Designing a nanobody against a Streptomyces phosphopantetheine-binding protein

A conserved serine, the usual attachment point for the phosphopantetheine arm in carrier proteins, is the most distinctive residue of this target, a phosphopantetheine-binding protein from Streptomyces gilvifuscus. The sequence used may represent a single domain. All structures and binding effects described here were inferred by computation, not observed.

Target sequence: VFDSADAATQPGTEAEQLIADIWSEVLDLPGLDIHTNFFALGGHSLLATRIVSRLRAALNTDIPLALIFDNPTIHTMAIALEELLLETVAEPTAADGASIERTPS

Starting nanobody: QVQLVESGGGLVQAGGSLRLSCAASGNTSSLHLVGWYRQTPGSQRELVATIIRYKDYDAGNTNYVDSVKGRFTISGDNAKNTVYLQMSSLKPEDTAVYYCNLDNIDEEELSAEEYWGQGTQVTVSS

This is the structural model for those sequences.
């Protein structure tokens, strides 16, 4: 039997990779499947807040807590994140040079 | 600052139904997660079902463990600040103390505060 879920177990986009890295760190679980539900992995509200806090810091963007609750897999969360970032940028991909703007306030 | 009061437990015959209620009072946040857990003597407390709650909205994702899917339904009533667990087709193995859990989420501080009820006994006799 072929492992047809290989693409589903590993991140395929930069958004998926970032989210997977943060989830792995917060949950202390390596090798996460991008289709596995956060709450089925033992996730709960405090861990969800930690994930969003790290995502906000990494992207210097006001990511809502609802993102993970409404999109509880790495895959769906990545899609929602990409849509949110697209909505905050009026022009295509011109805002990609803001990595030095990771200030906390 | 949140108090949880469970009700609706009791003795029921196998195949029967019960509805558990978890009424919350105090400062529930605009975003909070409510869960039902159960525990038998000698075992760890285990998740049964969850529902995410938004202030002034009825929508929210639910999650169930496999052993209760199709038999239990979790739902909320924002007007009463109450979450229900409708249990149907009860089996003796559902016998446990059922606890309501609420995580009050503070979006500004990115923190959560956990509250538990005292528990309600559900006993399913054959």
């Amino acid at each position: 039997v072929f492992d047809s879920a290989d693409a589903a177990t590993q991140p395929g986009t930069e958004a998926e990779q970032l989210i997977a890295d943060i989830w792995s760190e917060v949950l202390d679980l390596p090798g996460l499947d991008i289709h596995t539900n956060f709450f089925a992995l033992g996730g709960h509200s405090l861990l969800a807040t930690r994930i969003v806090s790290r995502l906000r810091a990494a992207l210097n963007t006001d990511i809502p807590l609802a993102l993970i609750f409404d999109n509880p897999t790495i895959h769906t969360m990545a899609i929602a994140l990409e849509e949110l970032l697209l909505e905050t940028v009026a022009e295509p991909t011109a805002a990609d040079g803001a990595s030095i703007e990771r200030t906390p306030s | 600052q949140v108090q949880l009061v469970e009700s609706g437990g009791g003795l029921v015959q196998a195949g029967g139904s019960l509805r558990l209620s978890c009424a919350a009072s105090g400062n529930t946040s605009s975003l909070h997660l409510v869960g039902w857990y159960r525990q038998t003597p000698g075992s760890q407390r285990e998740l049964v079902a969850t529902i995410i709650r938004y202030k002034d909205y009825d929508a929210g994702n639910t999650n169930y463990v496999d052993s209760v899917k199709g038999r239990f339904t979790i739902s909320g009533d924002n007007a009463k600040n109450t979450v229900y667990l409708q249990m149907s087709s009860l089996k003796p193995e559902d016998t446990a103390v059922y606890y309501c859990n609420l995580d009050n989420i503070d979006e500004e501080e990115l923190s959560a505060e956990e509250y538990w009820g005292q528990g309600t006994q559900v006993t399913v006799s054959s």

Both chains were numbered sequentially, without an antibody numbering scheme. Every substitution was made in the binder, and each design was built on the running best and compared with it. The starting nanobody could not be placed on the target with confidence.

The first design changed I to P at position 105, in CDR3, and was predicted to be neutral. Neither version had a reliable binding orientation, so there were no contacts to compare. The starting sequence remained the running best.

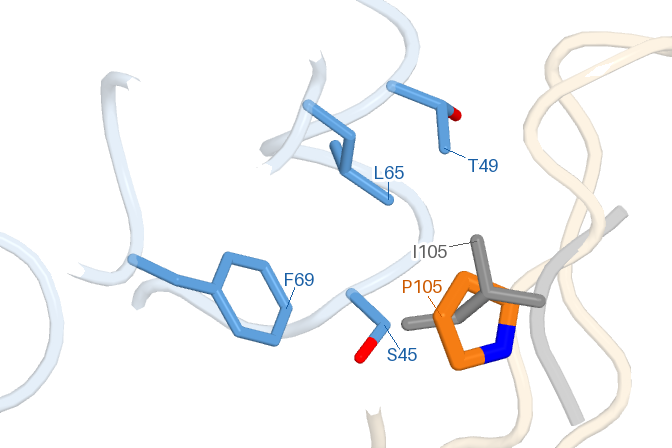
I to P at position 105 near target S45, T49, L65 and F69, with the old side chain gray, the new one orange and target residues blue. Each close-up shows one of several predicted models, with close polar atoms joined by dashes; the text counts only contacts that most of the models share.

The next design combined L to H at position 33, in CDR1, with Y to R at position 54, in CDR2, and came out far ahead in the prediction. A defined complex appeared, in which H33 rested against the target's F39 and F69 while R54 formed a salt bridge with its D70. Charge pairing beside an aromatic patch plausibly anchored the binder, although this design could not divide the credit. Both substitutions were carried forward.

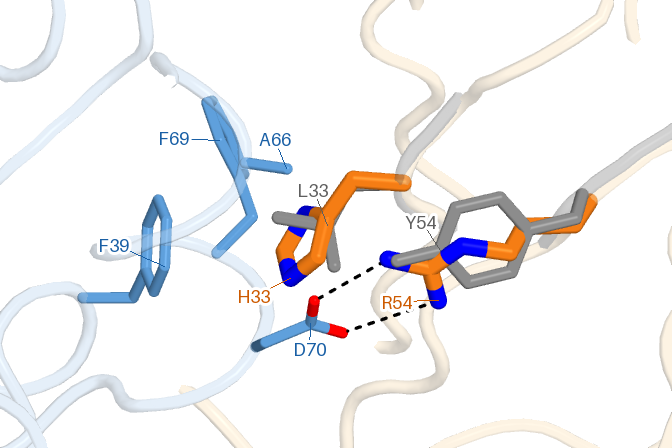
L to H at position 33 and Y to R at position 54, with the old binder laid onto the new pose beside target F39, A66, F69 and D70.

Changing A to S at position 112, in CDR3, was predicted to weaken binding. Alanine had lain against the target's S45, and serine hydrogen-bonded to it, but binder D103 lost contact with target F69. The new bond may not have repaid the cost of taking a hydroxyl out of water. Alanine stayed.

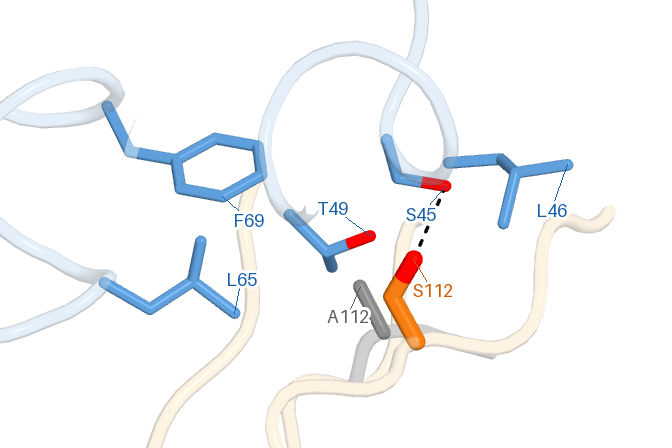
A to S at position 112, with target S45, L46, T49, L65 and F69.

A design with D to E at position 103 and S to V at position 111, both in CDR3, came out behind in the prediction. E103 gained hydrogen bonds to the side chain and backbone of target S45 but gave up the aspartate's contact with F69. Position 111 only grazed the target in either form. Binder L47 also left target N37, and binder E107 lost its contact with P64 and its bond to the L65 backbone. These losses may have outweighed the new bonds, and the pair was dropped.

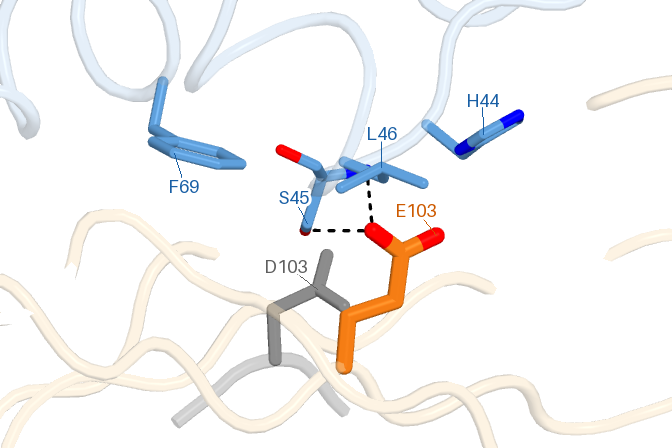
D to E at position 103, with target H44, S45, L46 and F69.

Substituting I to W at position 105 together with A to M at position 112 was predicted to be strongly deleterious. I105 had sat against the target's L65 and F69, and A112 against S45, but the variant had no dependable placement. One or both larger side chains probably crowded the interface. Neither was kept.

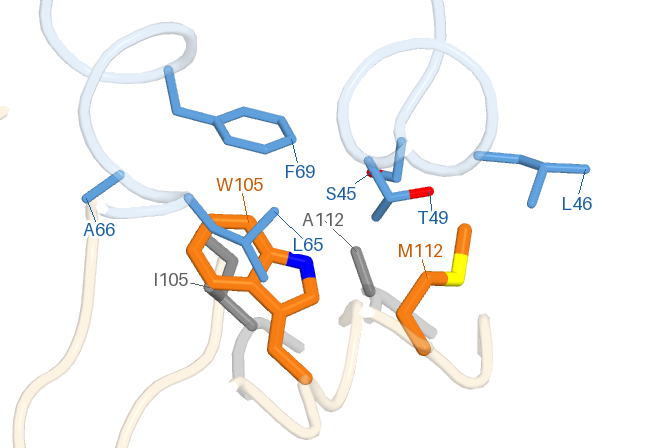
I to W at position 105 and A to M at position 112, with target S45, L46, T49, L65, A66 and F69.

With R to Y at position 54, the binder was predicted to bind far more weakly. Neutral tyrosine could not replace the salt bridge to target D70, and the complex again became uncertain. Because H33 was still present, this reversal isolated the importance of the arginine, which was retained.

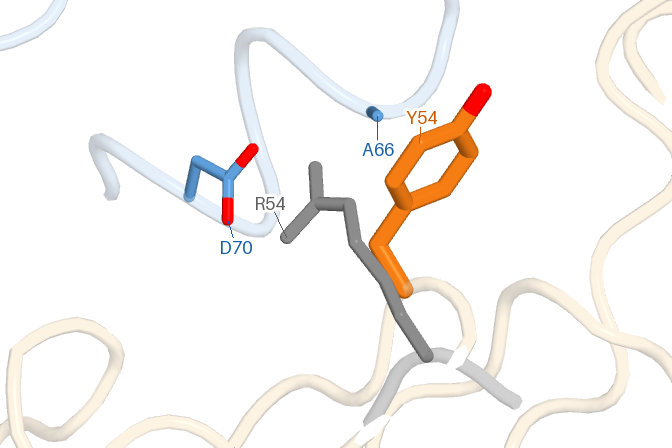
R to Y at position 54, with the variant laid onto the earlier pose beside target A66 and D70.

The substitution D to Y at position 103 was expected to hurt. Where aspartate had touched the target's S45 and F69, tyrosine touched S45 and L46. Two framework residues also lost ground, L47 leaving target N37 and A40, and N61 losing its hydrogen bond to the backbone of target D70. The ring seemed too bulky for this spot and was not adopted.

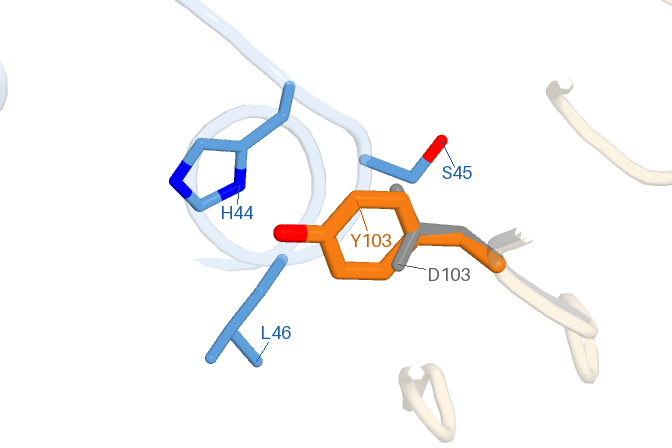
D to Y at position 103, with the old binder laid onto the new pose beside target H44, S45 and L46.

The substitution L to F at position 110, in CDR3, was predicted to be strongly beneficial. Leucine had contacted the target's V52, S53, R56 and L65, and phenylalanine kept these while reaching T49 too. Binder A112 gained a hydrogen bond from its backbone to target S45 and a contact with F69. The broad ring probably covered this helical surface more completely and settled the neighboring loop. This design became the running best.

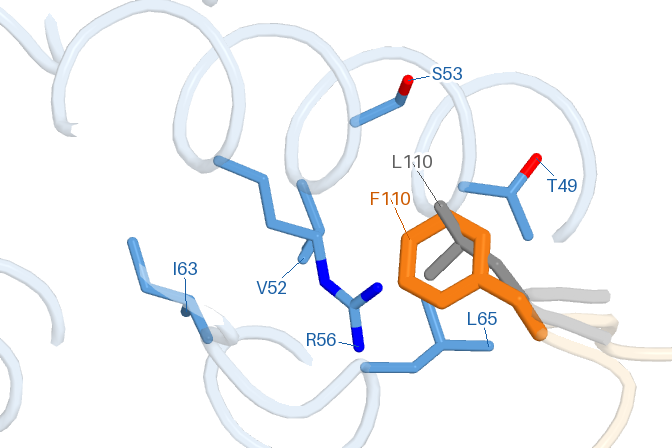
L to F at position 110, with target T49, V52, S53, R56, I63 and L65.

Pairing I to T at position 105 with E to T at position 113, also in CDR3, put the design far behind in the prediction. T105 still met the target's L65 and F69, and position 113 had no lasting contact before or after. Binder D103 gained a bond to the backbone of target S45, while binder L47 lost N37, F39 and A40. A polar threonine may have suited its greasy neighbors poorly, but the two substitutions could not be separated, and both were discarded.

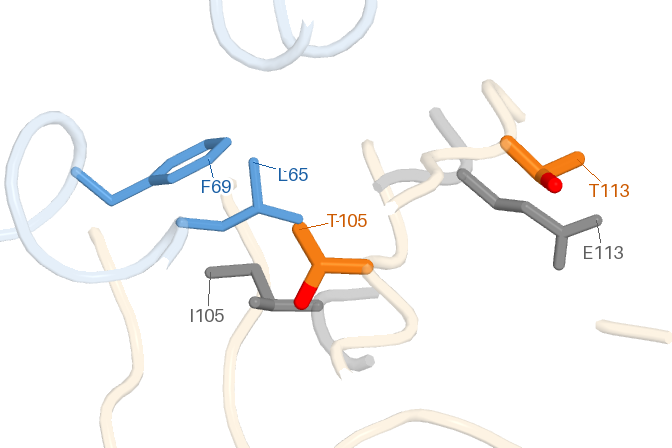
I to T at position 105 and E to T at position 113, with target L65 and F69.

A CDR3 design carrying E to S at position 107 and E to L at position 114 was predicted to bind much more weakly. E107 had lain along the target's P64 and L65 and hydrogen-bonded to the backbone of L65 and A66, whereas serine held no stable contact. Position 114 merely brushed target H44 and S45 either way. Binder D103 gained a bond to S45, but A112 lost its own, along with its F69 contact. The loss at 107 was the likelier cause, and both glutamates stayed.

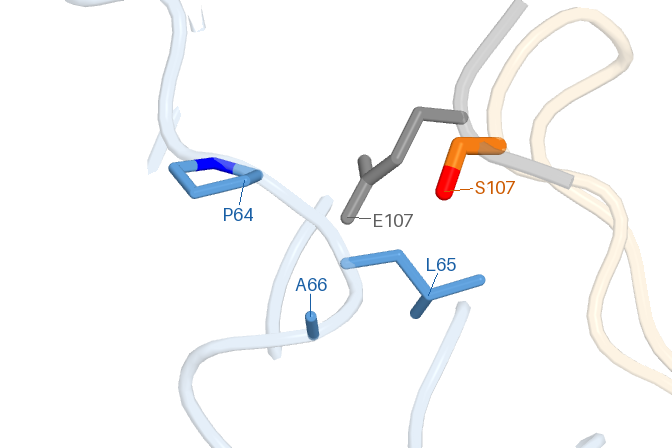
E to S at position 107, with target P64, L65 and A66.

Changing H to V at position 33 was expected to hurt considerably. Valine still touched the target's F39 and F69, but the binder shifted. Its L31, I52 and D103 made new contacts with target F69, F39 and S45 respectively, while its L47 left N37 and A40 and its N63 left P72. A flat ring may have seated the binder against the phenylalanines better than a branched chain could. Histidine was kept.

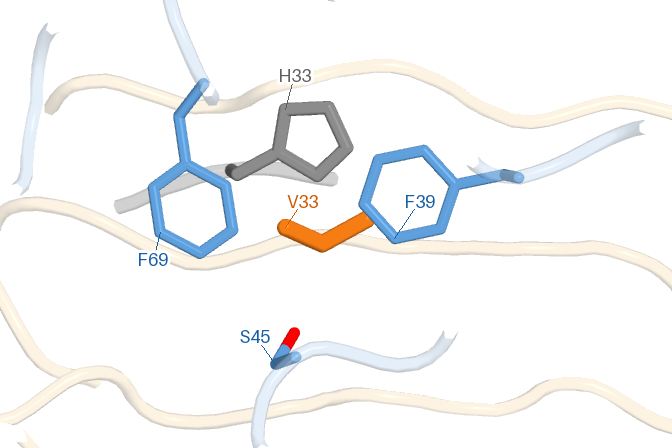
H to V at position 33, with target F39, S45 and F69.

The substitution E to V at position 107 came out far behind in the prediction. Like serine, valine held none of the glutamate's contacts. Binder D103 and A112 also left target F69, and A112 lost its bond to S45. Target L65 and A66 lie at the start of a helix, where exposed backbone NH groups favor a carboxylate, and neither short, uncharged replacement could offer one. This lone substitution supported a key role for E107, which remained.

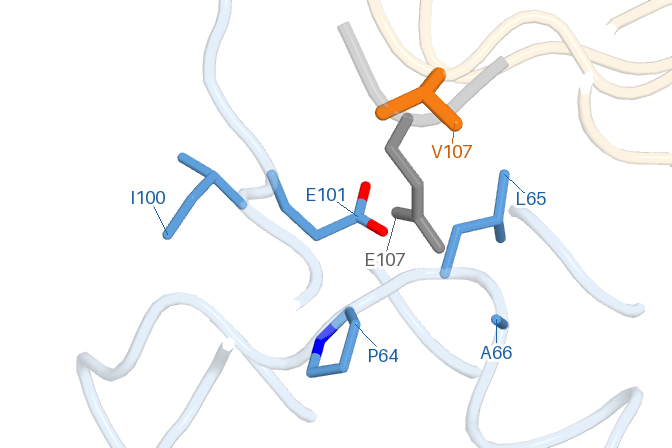
E to V at position 107, with target P64, L65, A66, I100 and E101.

With D to H at position 103, predicted binding was weaker. In the running best the aspartate touched only target F69, and histidine touched S45 as well. The contacts did not explain the setback, though histidine, like glutamate and tyrosine, was larger than the original and still polar. It was not carried forward.

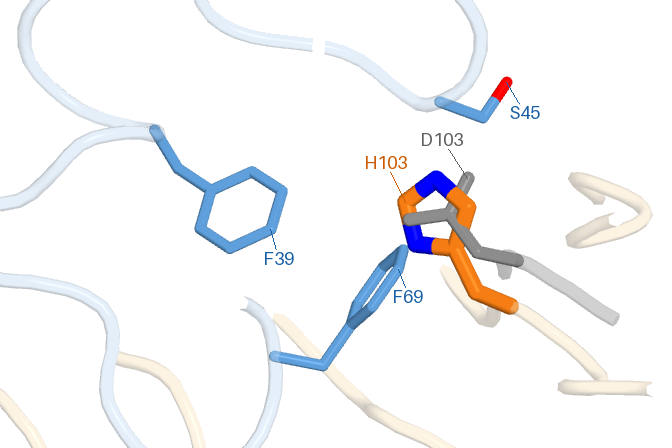
D to H at position 103, with target F39, S45 and F69.

With D to V at position 103, predicted binding was tighter. Valine also reached both S45 and F69 of the target. Binder E114 moved against S45 and hydrogen-bonded to its backbone, although A112 lost F69. A compact nonpolar side chain probably fitted beside the aromatic ring without burying a charge or adding bulk. This design became the running best.

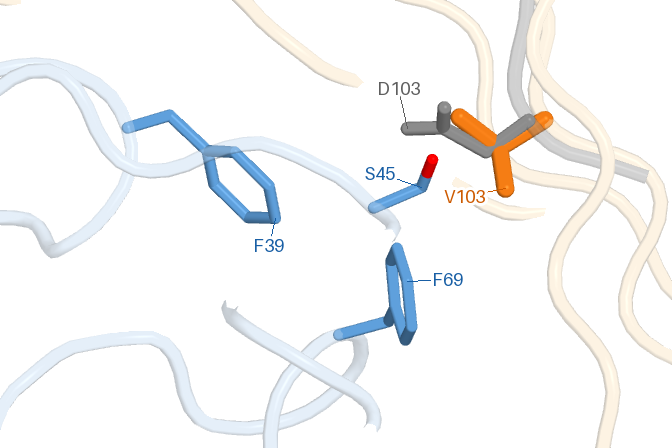
D to V at position 103, with target F39, S45 and F69.

Combining A to R at position 112 with E to Q at position 114 was predicted to be highly deleterious. Both original residues had touched and hydrogen-bonded to target S45. The binder now adopted a different orientation, with R112 against target L27 and bonded to its backbone, and Q114 without a persistent partner. Arginine's bulk, the lost carboxylate or both could have been responsible. The pair was rejected.

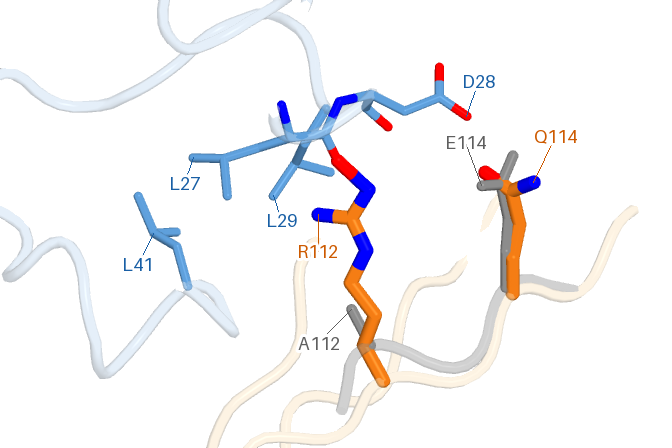
A to R at position 112 and E to Q at position 114, with the old binder laid onto the new pose beside target L27, D28, L29 and L41.

Changing A to V at position 112 made no clear difference in the prediction. Valine added contacts with the target's T49 and F69, but the residue's backbone bond to S45 disappeared. Binder F110 also lost T49, and E114 lost its close fit and backbone bond with S45. Gains and losses apparently cancelled, so alanine stayed.

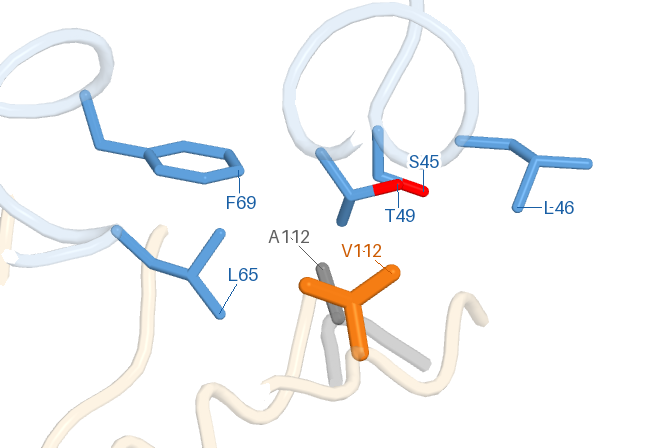
A to V at position 112, with target S45, L46, T49, L65 and F69.

The substitution H to L at position 33 was predicted to be deleterious. Leucine kept the contacts with target F39 and F69, and binder A112 even regained F69, so the contacts alone did not account for the result. Taken with valine, it suggested a preference for histidine's ring over an aliphatic chain, and H33 was retained.

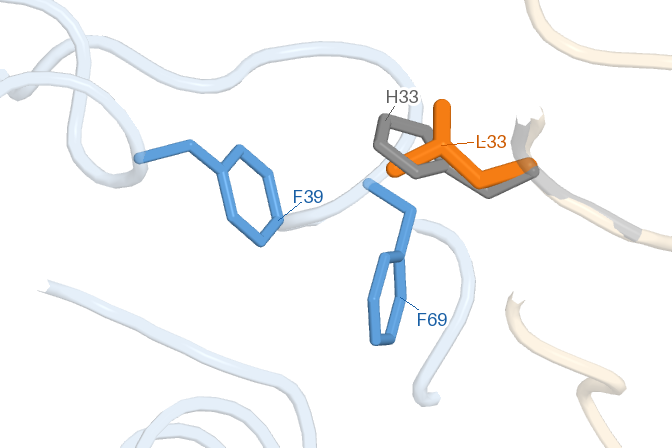
H to L at position 33, with target F39 and F69.

The best design overall therefore carried L to H at position 33, Y to R at position 54, D to V at position 103 and L to F at position 110. It came out far ahead of the start in the prediction, with a confidently modelled interface.

Final nanobody: QVQLVESGGGLVQAGGSLRLSCAASGNTSSLHHVGWYRQTPGSQRELVATIIRRKDYDAGNTNYVDSVKGRFTISGDNAKNTVYLQMSSLKPEDTAVYYCNLVNIDEEEFSAEEYWGQGTQVTVSS

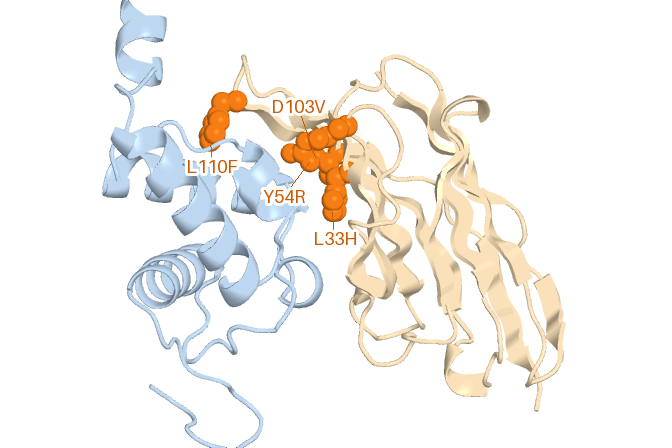
The whole final complex, with the target pale blue, the binder pale orange and the side chains that differ from the start as orange spheres.

The predictions favored a binder that surrounded the target's F69 with histidine at 33, a small nonpolar residue at 103 and isoleucines at 52 and 105. They also favored arginine at 54 to pair with target D70, glutamate at 107 to meet the backbone of target L65 and A66, and phenylalanine at 110 to cover target T49, V52, S53, R56 and L65. Beside target S45, alanine or valine served at 112, and E114 supplied hydrogen bonds, though its contribution was never isolated. Framework residues L47, N61 and N63 completed the interface, and L47 lost contacts in several designs predicted to be weaker.

The predictions argued against removing the charge at 54 or 107, placing valine or leucine at 33, and putting larger polar residues at 103. Bulky residues at 105 and 112 were also suspect, although they were tried only in pairs. An added hydrogen bond to target S45 was not enough to improve a design in the prediction when packing was lost elsewhere.